Client: Which surface of the target does this binder cover?

Consultant: It covers several strands and a short helix near the N-terminus of a Rieske domain-containing protein from Marinoscillum. All structures and binding changes here are computed predictions, not experimental observations.

Client: The target sequence is: MKEEVILFQSISALDSVLKDRKIIQISYNEQKYALTRFGTRVFVFEPKCPHFDYPLVEASVNGACRVVCPWHGYQFDLSTGQELIDRCRPLSVQEATWNADGQLVTQL

The starting minibinder, of 83 residues, is: NIFFYPIIYFTKMRRTKKGLAKDIVILTVLDRKVENGRIYFLIRIEYFANGIFFEGEDWISEEEYERLVRLLLNLFDDYEVEQ

How do they meet?

Consultant: The binder's fourth strand pairs with a target strand and sets Ile52 and Phe54 against hydrophobic side chains. Binder Tyr47 and Asn50 touch the target nearby, and the binder's helix lies against the target's. Each variant is built on the incumbent, the best design so far, and compared with it.

Client: What happens with binder mutations Arg14 to Leu and Leu68 to Ala?

Consultant: Predicted binding is reduced. Arg14, on the first strand, rests against target Gln9, and helical Leu68 against target Ser16. Both shorter replacements hardly reach those partners, and binder Asn50 loses its hydrogen bond to Gln9. New packing elsewhere apparently fails to compensate.

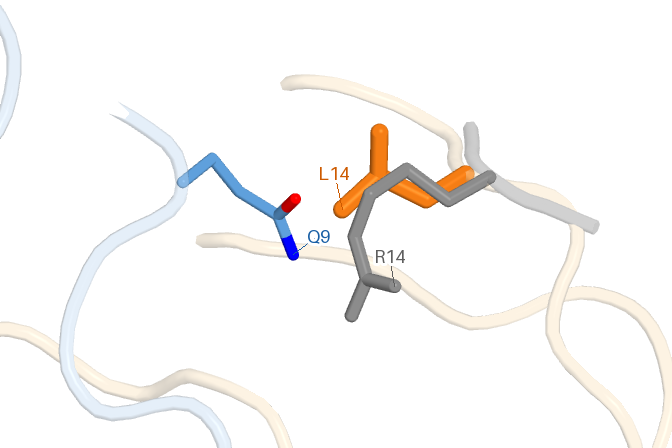
Arg14 to Leu beside target Gln9, with the old side chain gray, the new one orange and the target blue. Here and below, any dashes link polar atoms that lie close in one sampled model; some don't hold up in repeat predictions, and the text doesn't count them.

Client: What about Leu75 to Phe?

Consultant: Predicted binding is greatly reduced. Leu75, on the binder's helix, meets target Ser12 and Ala13. The variant has no reliable placement, so it is only an inference that the ring fits poorly there.

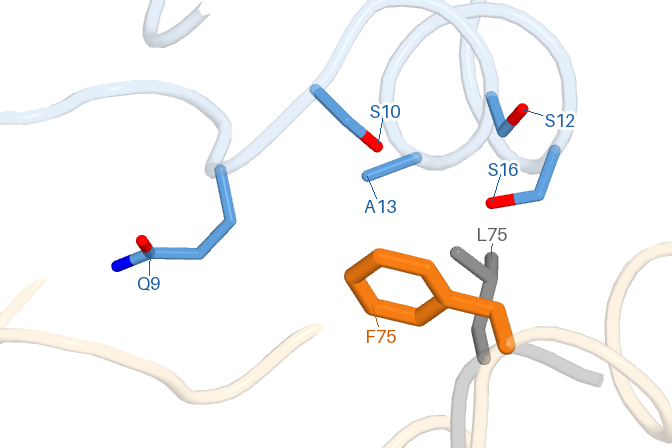
Leu75 to Phe, with target Ser12, Ala13 and Ser16.

Client: And Gly51 to Tyr with Ile52 to Met?

Consultant: The pair sharply reduces predicted binding. Loop residue Gly51 skims target Ser27 to Asn29, while Ile52 nestles against target Val5, Leu7 and Ile26. The new contacts are uncertain. Losing either glycine's backbone freedom or isoleucine's branched shape could be responsible.

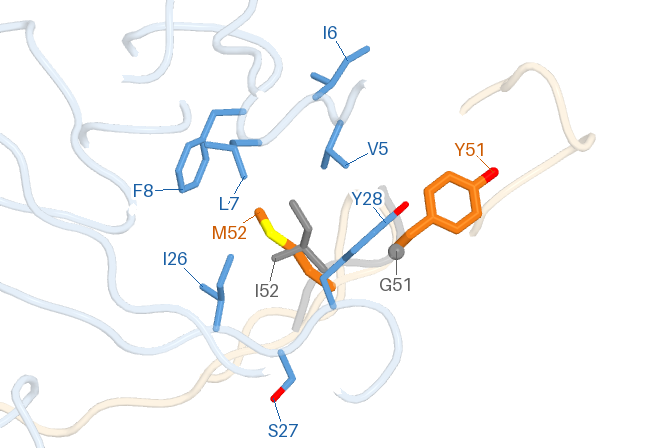
Gly51 to Tyr and Ile52 to Met, with target Val5, Leu7, Ile26 and Tyr28.

Client: How do Tyr47 to Phe and Leu71 to Arg fare?

Consultant: They reduce predicted binding. Tyr47, on the third strand, touches target Phe8 and Val17, and helical Leu71 touches target Ser12, Asp15 and Ser16. One mutation removes a hydroxyl and the other adds a charge, but this variant yields no dependable structure and cannot separate their effects.

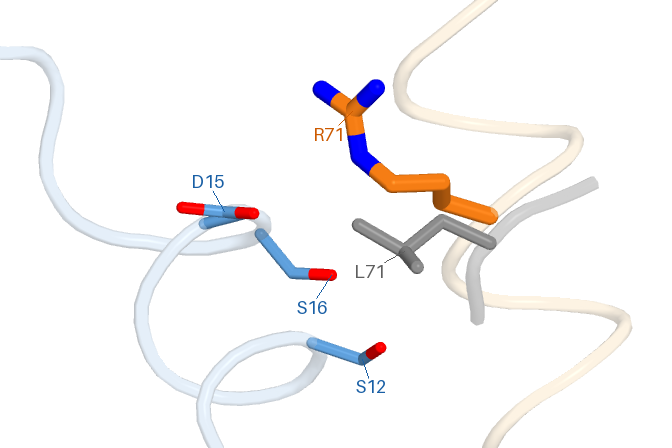
Leu71 to Arg, with target Ser12, Asp15 and Ser16.

Client: What of Asn50 to Leu with Leu75 to Lys?

Consultant: There is a large reduction in predicted binding. From its loop, Asn50 hydrogen-bonds to target Gln9 and the backbone of target Ile6, which a leucine side chain cannot do. Lysine also puts a charge where Leu75 meets the target helix. Either may matter, and the bound arrangement is unresolved.

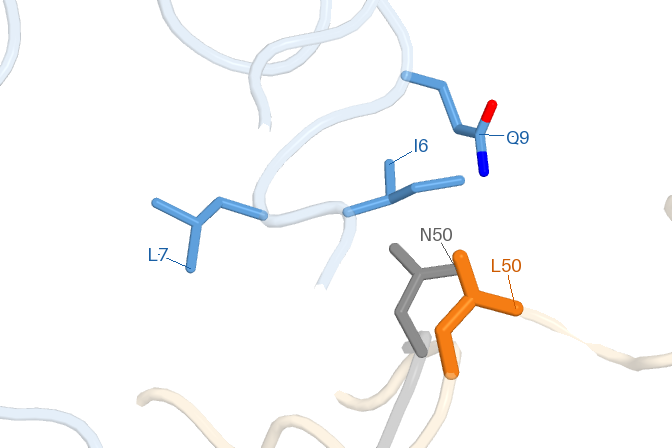
Asn50 to Leu, with target Ile6, Leu7 and Gln9.

Client: And Asn50 to Val alone?

Consultant: Predicted binding is strongly reduced. The variant cannot be placed with confidence, but the loss belongs to this position. Valine lacks the amide that bonds to the target, and its branching may also strain the loop.

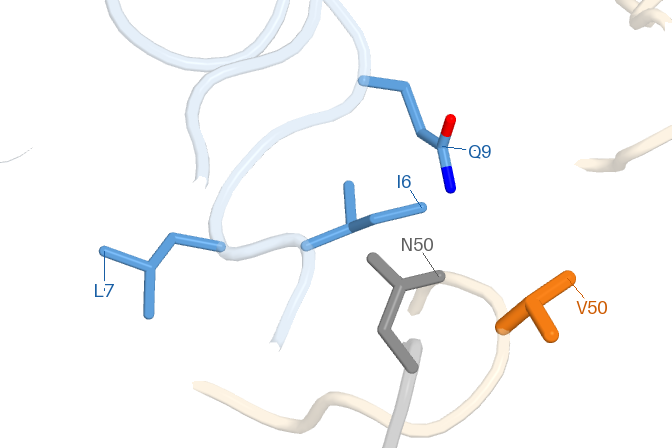
Asn50 to Val, with target Ile6, Leu7 and Gln9.

Client: What do Asn50 to Phe and Leu71 to Phe give?

Consultant: Much reduced predicted binding. Rings replace the loop's amide and a leucine facing the target helix, and where they settle is unclear. Both could contribute, though every hydrophobic replacement of Asn50 is consistent with a need for its hydrogen bonds.

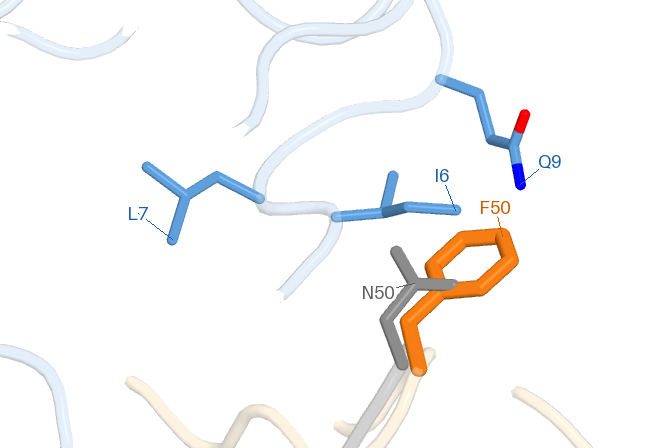
Asn50 to Phe, with target Ile6, Leu7 and Gln9.

Client: How about Ile52 to Gln with Phe54 to Ile?

Consultant: Predicted binding is heavily reduced, so the starting design remains the incumbent. Ile52 covers a hydrophobic patch, and Phe54 lies on target Val17 and Ile24. A polar amide and a smaller side chain plausibly cover these surfaces less well, although no trustworthy complex shows it.

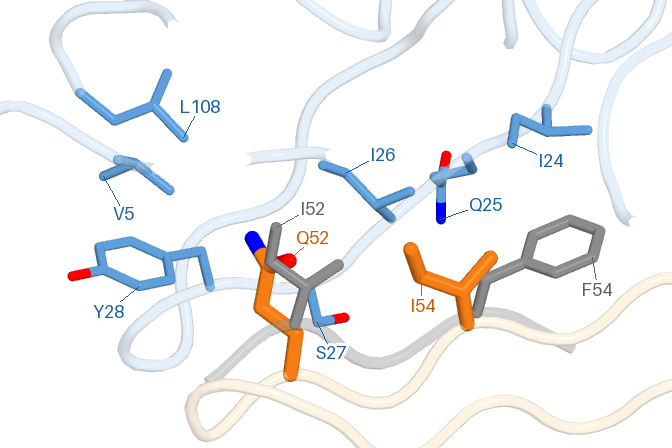
Ile52 to Gln and Phe54 to Ile, laid onto the earlier design's pose, with target Val5, Ile24 and Ile26.

Client: And Phe54 to Tyr?

Consultant: Predicted binding is greatly improved, and this variant becomes the incumbent. Where phenylalanine touches target Val17 and Ile24, tyrosine packs against target Leu7, Phe8, Ile24 and Ile26 and hydrogen-bonds to the Leu7 backbone. Binder Asn50 also bonds to that backbone, Ile52 reaches target Tyr28, and binder Glu55 pairs its backbone with target Gln25. The added hydroxyl seems to anchor the ring and settle the whole strand.

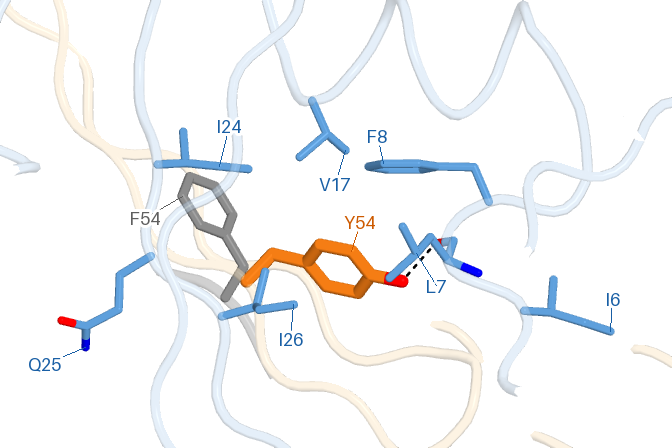
Phe54 to Tyr, with target Leu7, Phe8, Ile24 and Ile26.

Client: What does Phe53 to Leu do?

Consultant: It sharply reduces predicted binding. Either residue makes the same backbone hydrogen bond from the fourth strand to target Ser27, so the direct contact offers no explanation. Binder Asn50 loses its packing against target Ile6 and its bond to Leu7, which suggests an indirect effect.

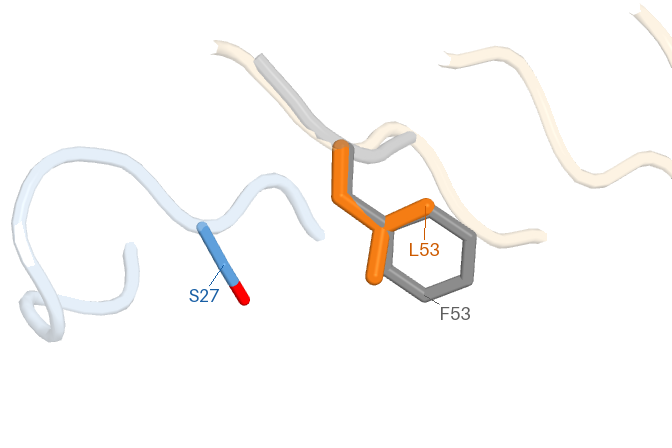
Phe53 to Leu, with target Ser27.

Client: And Tyr47 to Phe by itself?

Consultant: Predicted binding is greatly reduced. The ring still meets target Phe8 and Val17, but binder Asn50 loses its contacts with target Ile6, Leu7 and Gln9. The Tyr47 hydroxyl may therefore help position that loop.

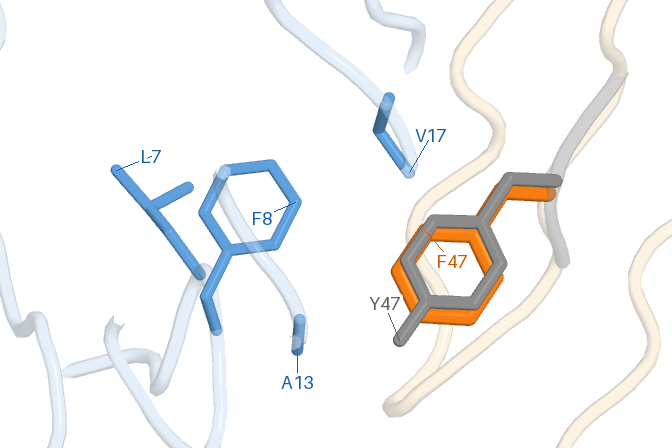
Tyr47 to Phe, with target Leu7, Phe8, Ala13 and Val17.

Client: What follows from Ile45 to Thr with Tyr54 to Trp?

Consultant: A large reduction in predicted binding. Ile45, on the third strand, grazes target Ser16 and Val17, whereas threonine makes no lasting contact. Tryptophan packs against target Val17, Ile24 and Ile26 but lacks tyrosine's bond to Leu7, and the pairing with target Gln25 disappears. Undoing those gains probably matters, though threonine may share the blame.

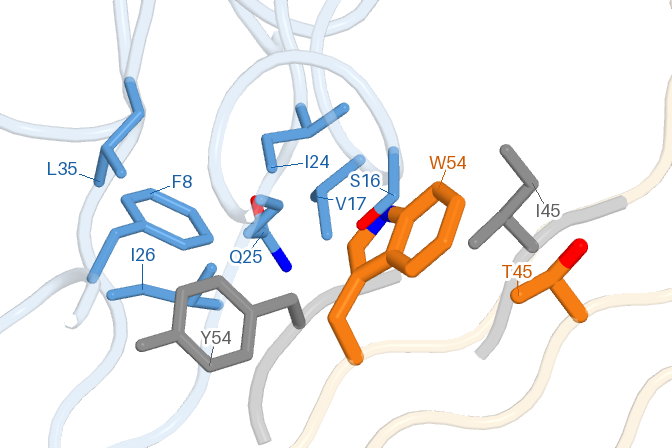
Tyr54 to Trp and Ile45 to Thr, with target Ser16, Val17, Ile24 and Ile26.

Client: How about Ile60 to Gln and Leu75 to Ser?

Consultant: Predicted binding is essentially unchanged, and neither mutation is kept. Position 60, on the fourth strand, only brushes target Lys19 either way. Ser75 trades leucine's packing against target Ser12 for glancing contact with Ser12 and Ser16, suggesting that this packing contributes little.

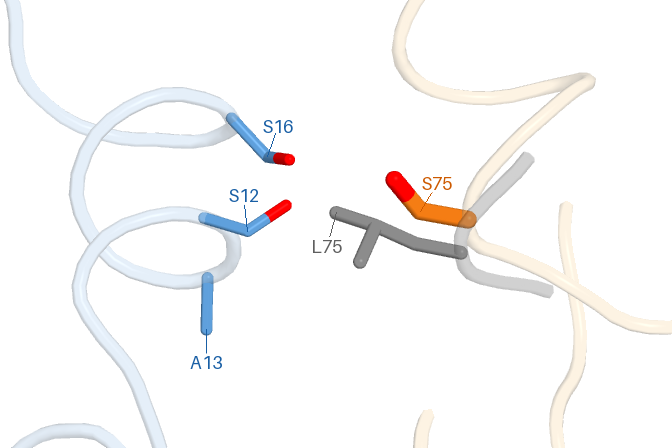
Leu75 to Ser, with target Ser12, Ala13 and Ser16.

Client: And Glu55 to Gln with Leu71 to Lys?

Consultant: Together they strongly reduce predicted binding. Gln55 keeps the backbone bond to target Gln25, while Lys71 retains target Ser16 but loses Asp15. Binder Asn50 loses its hold on target Ile6 and Leu7. A new salt bridge from binder Asp58 to target Lys19 is apparently too little to offset this, and neither mutation can be singled out.

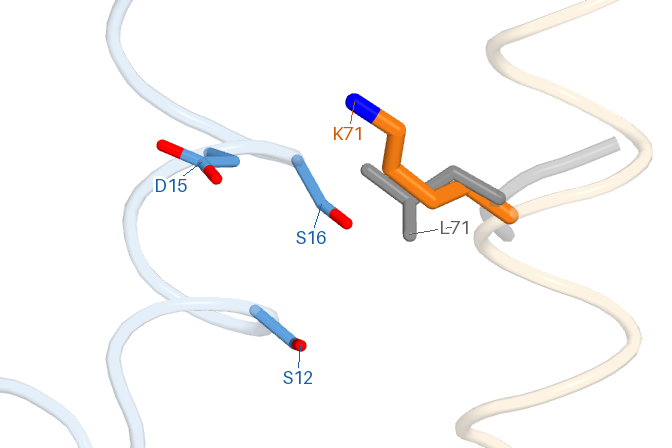
Leu71 to Lys, with target Ser12, Asp15 and Ser16.

Client: What about Val25 to Tyr with Phe53 to Leu?

Consultant: Predicted binding is greatly improved, and both mutations enter the incumbent. Val25, on the binder's second strand, has no consistent target contact. Tyrosine is long enough to pack against target Ser16 and Val17 and hydrogen-bond to the Ser16 backbone. Leu53 keeps the backbone bond to target Ser27. Since Phe53 to Leu alone does much worse on the same incumbent, the gain points to Tyr25, although its effect alongside Phe53 is untested.

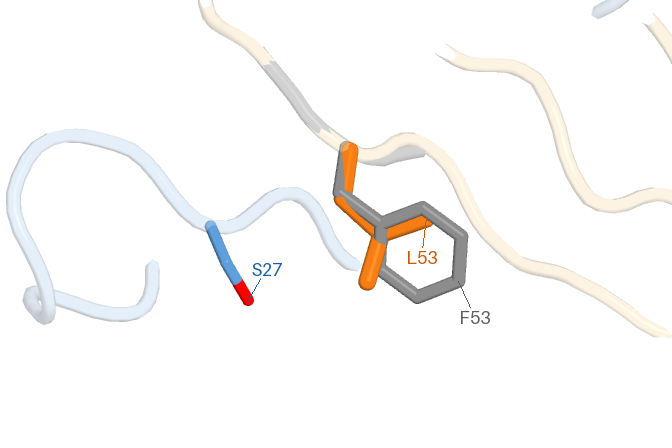
Phe53 to Leu, with target Ser27.

Client: And Leu75 to Tyr?

Consultant: Predicted binding is reduced. Tyrosine touches target Ala13 as well as leucine's partner Ser12, so the contacts do not explain the loss. Taken with the phenylalanine variant, it suggests that aromatic bulk is unwelcome here.

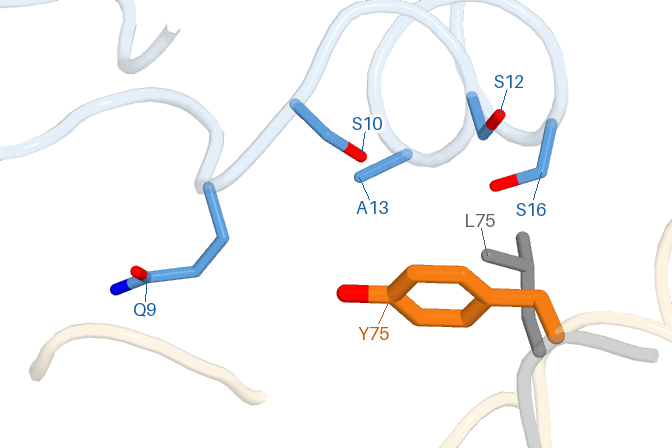
Leu75 to Tyr, with target Ser12, Ala13 and Ser16.

Client: Which design comes out best overall?

Consultant: The one carrying Val25 to Tyr, Phe53 to Leu and Phe54 to Tyr. Its interface is confidently modelled, and predicted binding is greatly improved over the start.

Its sequence is: NIFFYPIIYFTKMRRTKKGLAKDIYILTVLDRKVENGRIYFLIRIEYFANGILYEGEDWISEEEYERLVRLLLNLFDDYEVEQ

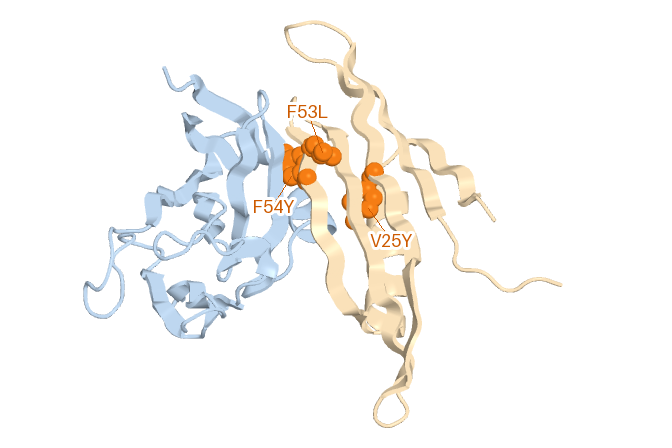
The whole final complex, with the target pale blue, the binder pale orange and side chains that differ from the start as orange spheres.

Client: So what does this target want from a binder?

Consultant: The predictions favor a paired strand supported by side chains that combine packing with hydrogen bonds. Binder positions 53 and 55 pair through their backbones with target Ser27 and Gln25. Tyrosine suits binder positions 54 and 25, where each covers hydrophobic surface and bonds to the target backbone, at Leu7 and Ser16 respectively. Binder Tyr47 is favored with its hydroxyl intact, Asn50 for its amide, and probably a branched hydrophobic residue at 52, although that position only changes in paired mutations.

Around this core, binder Leu68 and Leu71 rest on the target helix. Binder Asp58 forms modelled salt bridges with target Lys19 and Lys22, and binder Glu64 with Lys19, but neither acid's contribution is tested.

The predictions disfavor hydrophobic replacements for binder Asn50, phenylalanine in place of tyrosine at 47 or 54, and aromatic rings at 75, where serine appears tolerated. Paired mutations also cast doubt on tryptophan at 54 and positive charge at 71. Leu53 has no demonstrated benefit of its own, so the features to copy are the paired strand, the asparagine loop and the tyrosines around them.